How can a small helical protein grip a surface where greasy and charged groups lie side by side? The site in question offers aromatic rings and other nonpolar side chains, mixed with lysines, carboxylates and loop backbone. Covering the nonpolar parts can pay, but polar groups that lose their water generally need a new partner.

The target is an Activator of Hsp90 ATPase homologue 1/2-like C-terminal domain-containing protein from Bacteroidota: MEMSSEIIATTPDSEIVSTRTVNFPIELVFKAWSEPNHLKNWWGPKGFTNTFNEFDFRVGGKWSFIMHGPDKGNYVNEVEFIKIEKPTLIAWKRHSKPLFQILATFEELSNDSTKIVFKMLFNTVEECNKLKPYVVDKNEENFDKLEVVLAKMS

The starting design is a 66-residue minibinder: MLDFDEDDSVDDVYDALKELAKRLGSKASEIDWFLINYLGSPEKYDPEVLKRAKELVKKYLEELKR

The two are predicted to dock like this:
């Protein structure tokens, strides 16, 4: 079973949306998402670390990495970028389970403020509902780590 | 009251994980990530995955008692 290479159309019931406004310029925020030396330091919930095996930031490029959890778990992730519009949009599809797409968008609110909309897009309501109870707090933890990284970059 | 036995079925172990995640919230974020990866997956029946699930239950039962 494969995800589409186009951004899938969802309803509110088949997507999970997390939003954060950060007090950093849009170009800095996009850099934190697009450069592996920054991304590896904030991607994943609290207590997780990453080993990036491949990060080819272009449409059709692969992002292959292992998330290392405090539970001694190693979680293999295989991702393909499907849309990139610098500095406002990055989208990718997962090739490893669980299968979904990510659509991240960035809106410049001011020279020093960016709104991030992070969408998880699922093929079905059922797949979305399986993850929804566990994901929202993890996305918030991820945003907290991002803000720490952004502060170090600025 | 959550009770845990090493001989609990796979379903009982995952029910315990769900209850711990619900009760502990952000204090049990690693349970949430584990469930994201395995709850809807046939791999949840893999003996090594089940061993990790049981270890998480034991760890967070101690946290719940604090």
């Amino acid at each position: 079973m494969e995800m589409s290479s186009e951004i899938i159309a969802t309803t509110p019931d088949s997507e999970i949306v997390s939003t954060r406004t950060v007090n950093f310029p849009i170009e800095l925020v996009f850099k934190a998402w697009s450069e592996p030396n920054h991304l590896k330091n904030w991607w994943g919930p609290k207590g997780f670390t990453n080993t990036f095996n491949e990060f080819d930031f272009r449409v059709g490029g692969k992002w292959s990495f292992i998330m290392h959890g405090p539970d001694k778990g190693n979680y293999v992730n295989e991702v393909e970028f499907i849309k990139i519009e610098k500095p406002t949009l990055i989208a990718w599809k997962r090739h490893s389970k669980p299968l979904f797409q990510i659509l991240a968008t960035f809106e410049e609110l001011s020279n020093d403020s960016t709104k991030i909309v992070f969408k998880m897009l699922f093929n079905t309501v059922e797949e979305c509902n399986k993850l929804k109870p566990y994901v929202v707090d993890k996305n918030e933890e991820n945003f907290d780590k991002l803000e720490v990284v952004l502060a170090k970059m600025s | 009251m959550l009770d845990f036995d090493e001989d609990d079925s796979v379903d009982d172990v995952y029910d315990a994980l769900k209850e711990l995640a619900k009760r502990l919230g952000s204090k049990a974020s690693e349970i949430d990530w584990f469930l994201i990866n395995y709850l809807g997956s046939p791999e949840k029946y893999d003996p090594e995955v089940l061993k990790r699930a049981k270890e998480l239950v034991k760890k967070y039962l101690e946290e719940l008692k604090r």

All structures and outcomes here come from computation, not from experiment. Each mutant is compared with the template, meaning the best design up to that point, and every replacement is in the binder.

What does L39→Q do in the loop after helix 2? Predicted affinity decreases. The leucine rests against target Y134, while the mutant cannot be placed reliably on the target, so its contacts are unknown. A polar amide may be a poorer cover for the tyrosine ring. The template keeps L39.

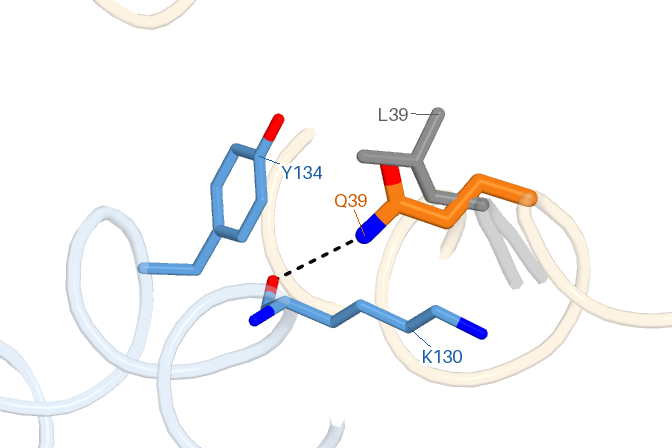
L39→Q beside target K130 and Y134, with the old side chain in gray, the new one in orange and target residues in blue. Only one of the repeated predictions is pictured each time, with dashes for its possible hydrogen bonds; the text counts only contacts that most of the models share.

How does R52→F in helix 3 fare? It is predicted to strengthen binding greatly. The arginine donates a hydrogen bond to target Y75, whereas the phenylalanine lies against the target's D71, K72 and G73. A flat, rigid ring plausibly covers this loop better than a flexible, charged chain, especially at glycine, which leaves the backbone exposed. This mutant becomes the template.

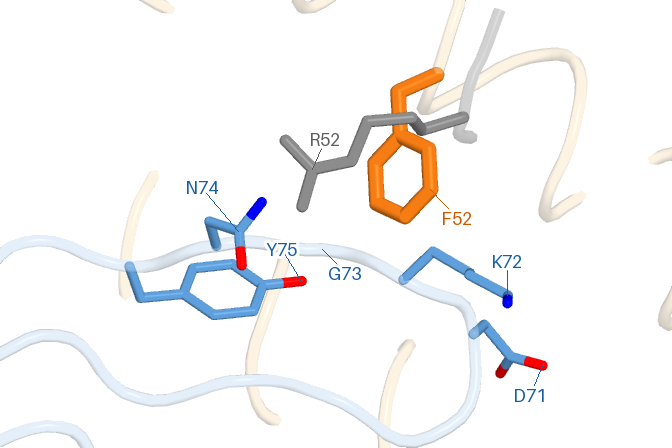
R52→F with the target stretch from D71 to Y75.

What happens when D32→W in helix 2 is combined with Y60→K in helix 3? The pair comes out far behind in the prediction. In the template, D32 forms a salt bridge with target K138 and touches target Y134, while Y60 lies against target D71 and hydrogen-bonds to it. The mutant has no dependable binding geometry, and this comparison cannot divide the blame. Neither replacement is kept.

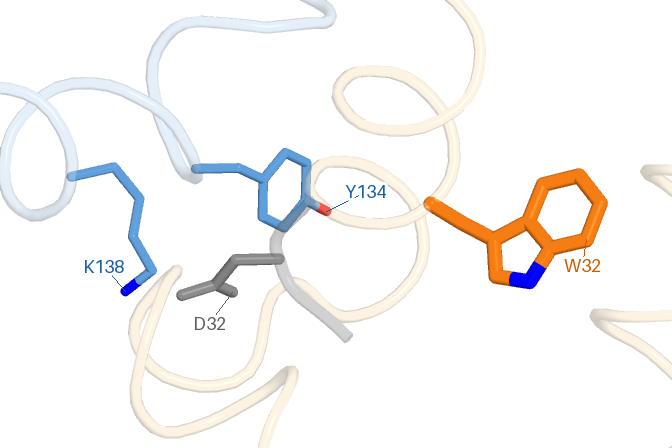
D32→W near target Y134 and K138, with the mutant laid onto the earlier design's pose.

What about S29→I together with E30→V, both in helix 2? The calculation disfavors them. Isoleucine reaches the target's P45, K46 and K138, which serine only grazes. Valine still meets target P70 and D71, but gives up the glutamate's hydrogen bonds to target Y75 and the backbone of D71 and G73. Binder L56 and Y60 also lose touch with D71, though binder S41 gains target K97. The lost polar network is a plausible cause, but the two replacements are not separated. The template stands.

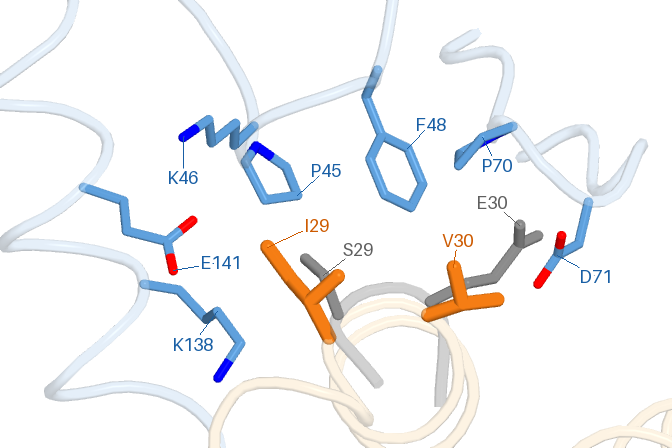
S29→I and E30→V among target P45, K46, F48, P70, D71, K138 and E141.

What follows from E30→Y? Predicted affinity decreases sharply, and no trustworthy complex emerges. The glutamate fits among the target's F48, G69, P70, D71 and Y75, making its hydrogen bonds despite the nearby negative charge of D71. Neither valine nor a bulky phenol can mimic a carboxylate, which suggests that these bonds outweigh the repulsion. E30 stays.

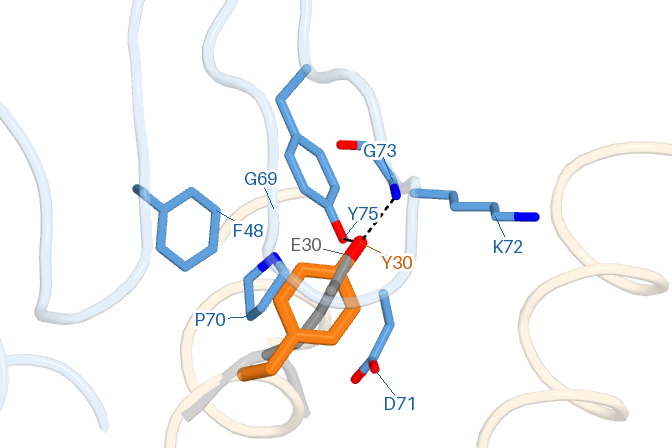
E30→Y with target F48, Y75 and the stretch from G69 to G73.

How does S29→N compare? It comes out far ahead in the prediction. Where serine makes only glancing contact, asparagine hydrogen-bonds to the target's K46 backbone, K138 and E141, and also leans on K138. Its amide reaches farther and can both donate and accept, which probably suits this cluster of mixed charges. Elsewhere, binder I36 gains target P98, while binder E30 and Y38 lose their contacts with target F48 and Y75, respectively. The new template carries N29.

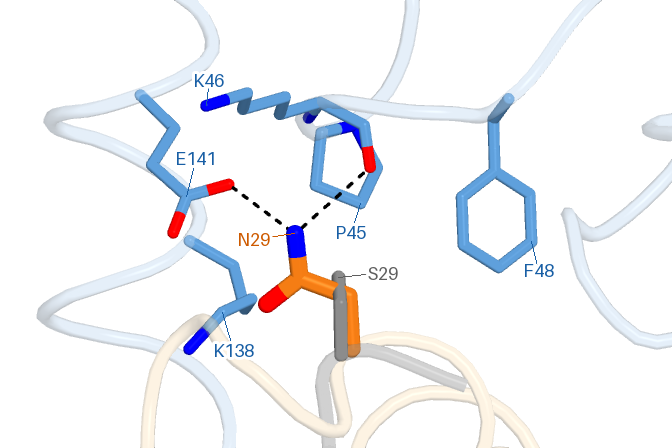
S29→N with target P45, K46, F48, K138 and E141.

What does L39→Q do on this template? It is predicted to be deleterious. This time the glutamine can be placed: it stays against target Y134 and adds a hydrogen bond to the backbone of target K130, while binder A21 loses contact with Y134. An extra hydrogen bond, which must compete with water, apparently does not repay the loss of nonpolar cover on the ring. Leucine is retained.

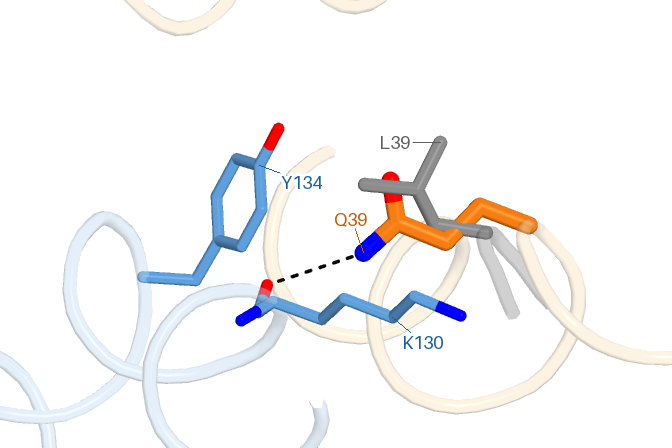
L39→Q next to target K130 and Y134.

What is the effect of F52→L? It is predicted to weaken binding greatly. Phenylalanine sits against target D71 and G73, but leucine only skims them and Y75. Binder W33 also loses target K138, and the return of the E30 and Y38 contacts does not compensate. Hydrophobicity alone seems insufficient here without the ring's reach and flat face. F52 remains.

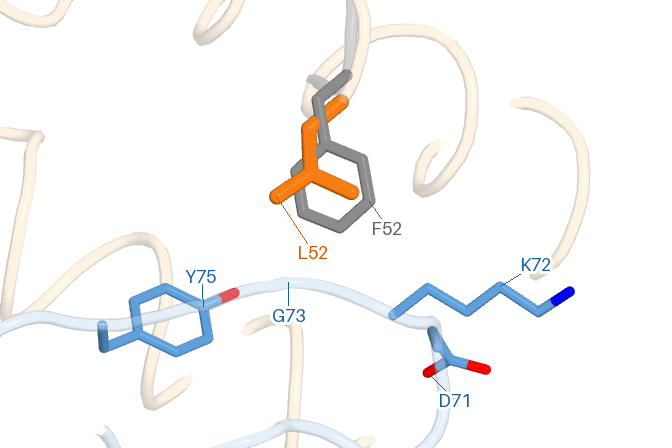
F52→L with target D71, K72, G73 and Y75.

How does A21→K in helix 1 turn out? The mutant comes out behind in the prediction. Alanine's methyl group nestles against target Y134, whereas lysine merely brushes the target's P133, Y134 and D137, forming no salt bridge. Binder E30 and F52 gain contacts with target K72, to no net benefit. A long, charged chain may fit poorly beside the ring, and the template keeps alanine.

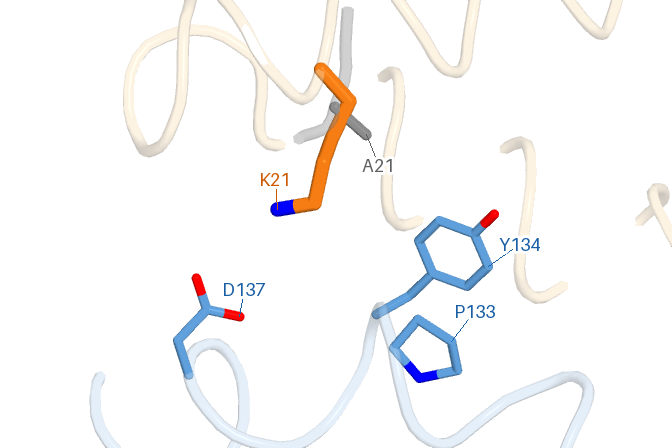
A21→K near target P133, Y134 and D137.

What comes of W33→M in helix 2 together with E55→K in helix 3? Predicted affinity increases. Methionine keeps the tryptophan's contacts with the target's P45, F48, M67 and Y75, dropping only K138. E55 has no lasting partner, and K55 comes just within reach of target D71. The flexible methionine may settle more easily into the nonpolar patch, or the charge reversal may suit the acidic D71, but neither is tested alone. Both enter the template.

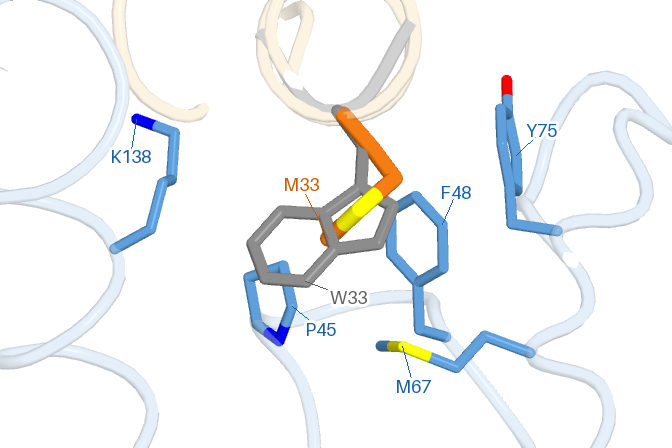
W33→M among target P45, F48, M67, Y75 and K138.

With M33 and K55 in place, how does F52→L fare? The calculation disfavors it, though less severely than before. Leucine again makes only faint contact with target D71, G73 and Y75, while binder E30 regains target F48 and binder Y38 regains Y75. The same result on a different template supports a preference for the ring, which is kept.

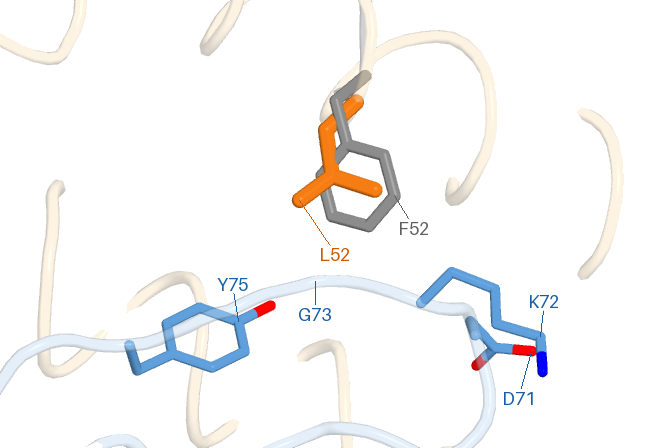
F52→L beside target D71, K72, G73 and Y75.

What does D32→S do? It is predicted to be neutral. Serine still touches target K138 but cannot form the aspartate's salt bridge. That ion pair seems to add little, perhaps because water solvates the separated charges about as well. With no clear gain, the template retains D32.

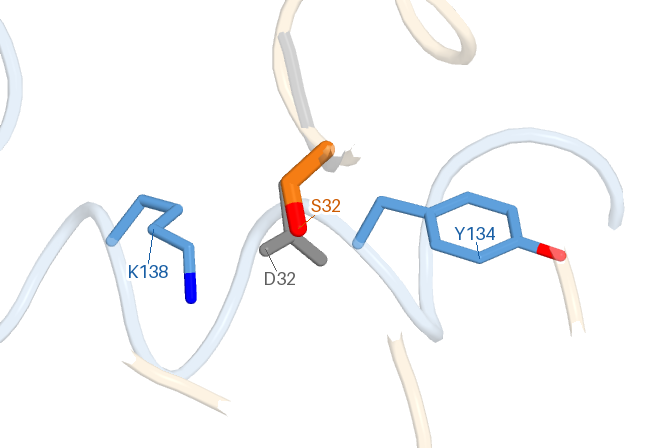
D32→S with target Y134 and K138.

What about F52→K? This replacement is strongly disfavored by the calculation. Lysine finds no stable partner, despite the negative charge on target D71, and the ring's contacts with D71 and G73 vanish. Binder E30 also loses its contacts with target G69 and D71, including the hydrogen bond to the D71 backbone. F52 may therefore help seat the loop that E30 binds, and it stays.

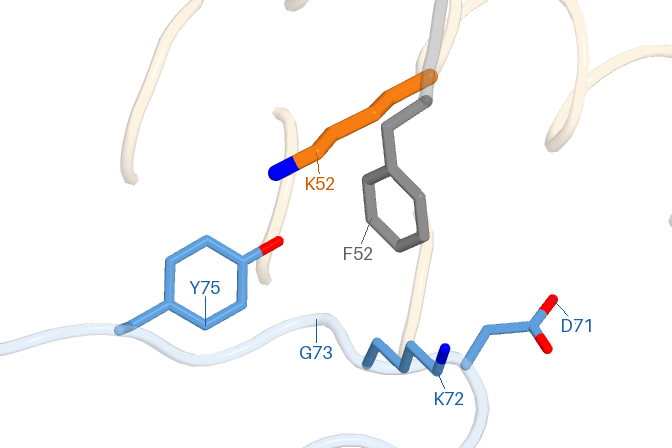
F52→K with target D71, K72, G73 and Y75.

How does K18→I in helix 1 compare? Predicted affinity is essentially unchanged. Both side chains only graze target Y134, so the added hydrophobicity probably has little to cover. Binder A21 loses its contact with Y134 at no evident cost, suggesting that the lysine tried at 21 does more than remove a contact. The replacement is not carried forward.

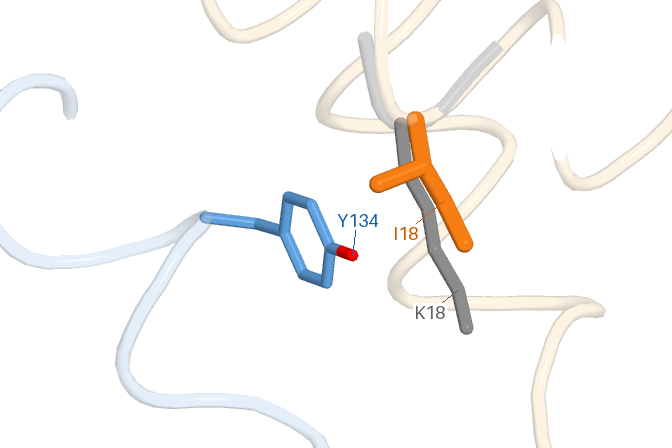
K18→I near target Y134.

What happens with Y60→K alone? It is predicted to be highly deleterious. The tyrosine's hydrogen bond and close contact with target D71 give way to a complex that cannot be modelled with confidence. Opposite charge is apparently no substitute for a hydroxyl held in place by a rigid ring. This replacement could also account for the earlier result with D32→W, leaving the tryptophan's own effect unknown. Y60 is kept.

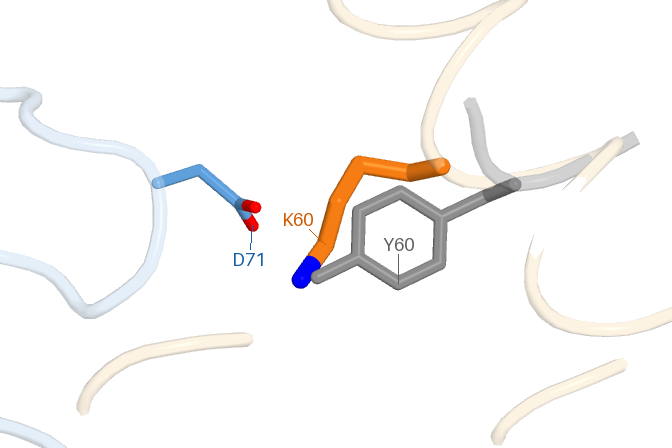
Y60→K near target D71, with the mutant laid onto the earlier design's pose.

What is the effect of E62→K in helix 3? The mutant comes out level in the prediction. Neither side chain makes lasting contact with the target, which likely explains why reversing the charge matters so little. The template is unchanged.

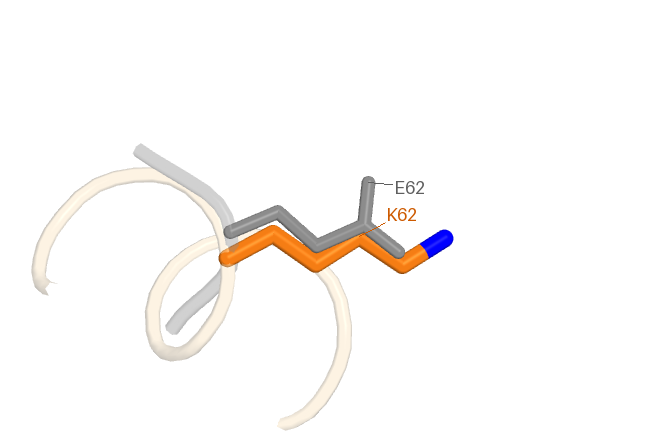
E62→K, with no target residue close enough to be drawn.

The best design overall carries S29→N, W33→M, R52→F and E55→K. It has a confidently modelled interface and comes out far ahead of the start in the prediction: MLDFDEDDSVDDVYDALKELAKRLGSKANEIDMFLINYLGSPEKYDPEVLKFAKKLVKKYLEELKR

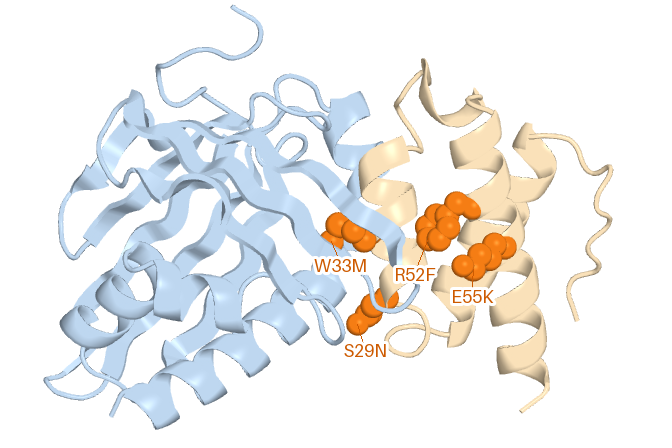
The whole final complex, with the target in pale blue, the binder in pale orange and side chains that differ from the start as orange spheres.

What, then, does this target want? Around its D71 loop, the predictions favor aromatic rings and well-placed hydrogen bonds: binder F52 against D71 and G73, Y60 bonded to D71, and E30 bonded to the loop backbone and Y75. Binder L56 and K59 also meet D71, the latter through a salt bridge, though neither is varied. Among the target's K46, K138 and E141, the predictions favor a short amide at binder position 29.

The target's nonpolar surfaces are covered by binder M33 at P45, F48, M67 and Y75, and by A21, L35, I36 and L39 around Y134. Here the calculation favors alanine over lysine at 21 and leucine over glutamine at 39, while M33 is supported only in company with K55. Binder positions 18, 32 and 62 tolerate the single replacements tried.

The predictions argue against giving up the carboxylate at 30, shrinking the ring at 52, or trading either ring for lysine in pursuit of D71's charge. At this site, they favor side chains whose shape and hydrogen bonds fit the surface over those that are merely greasy or oppositely charged.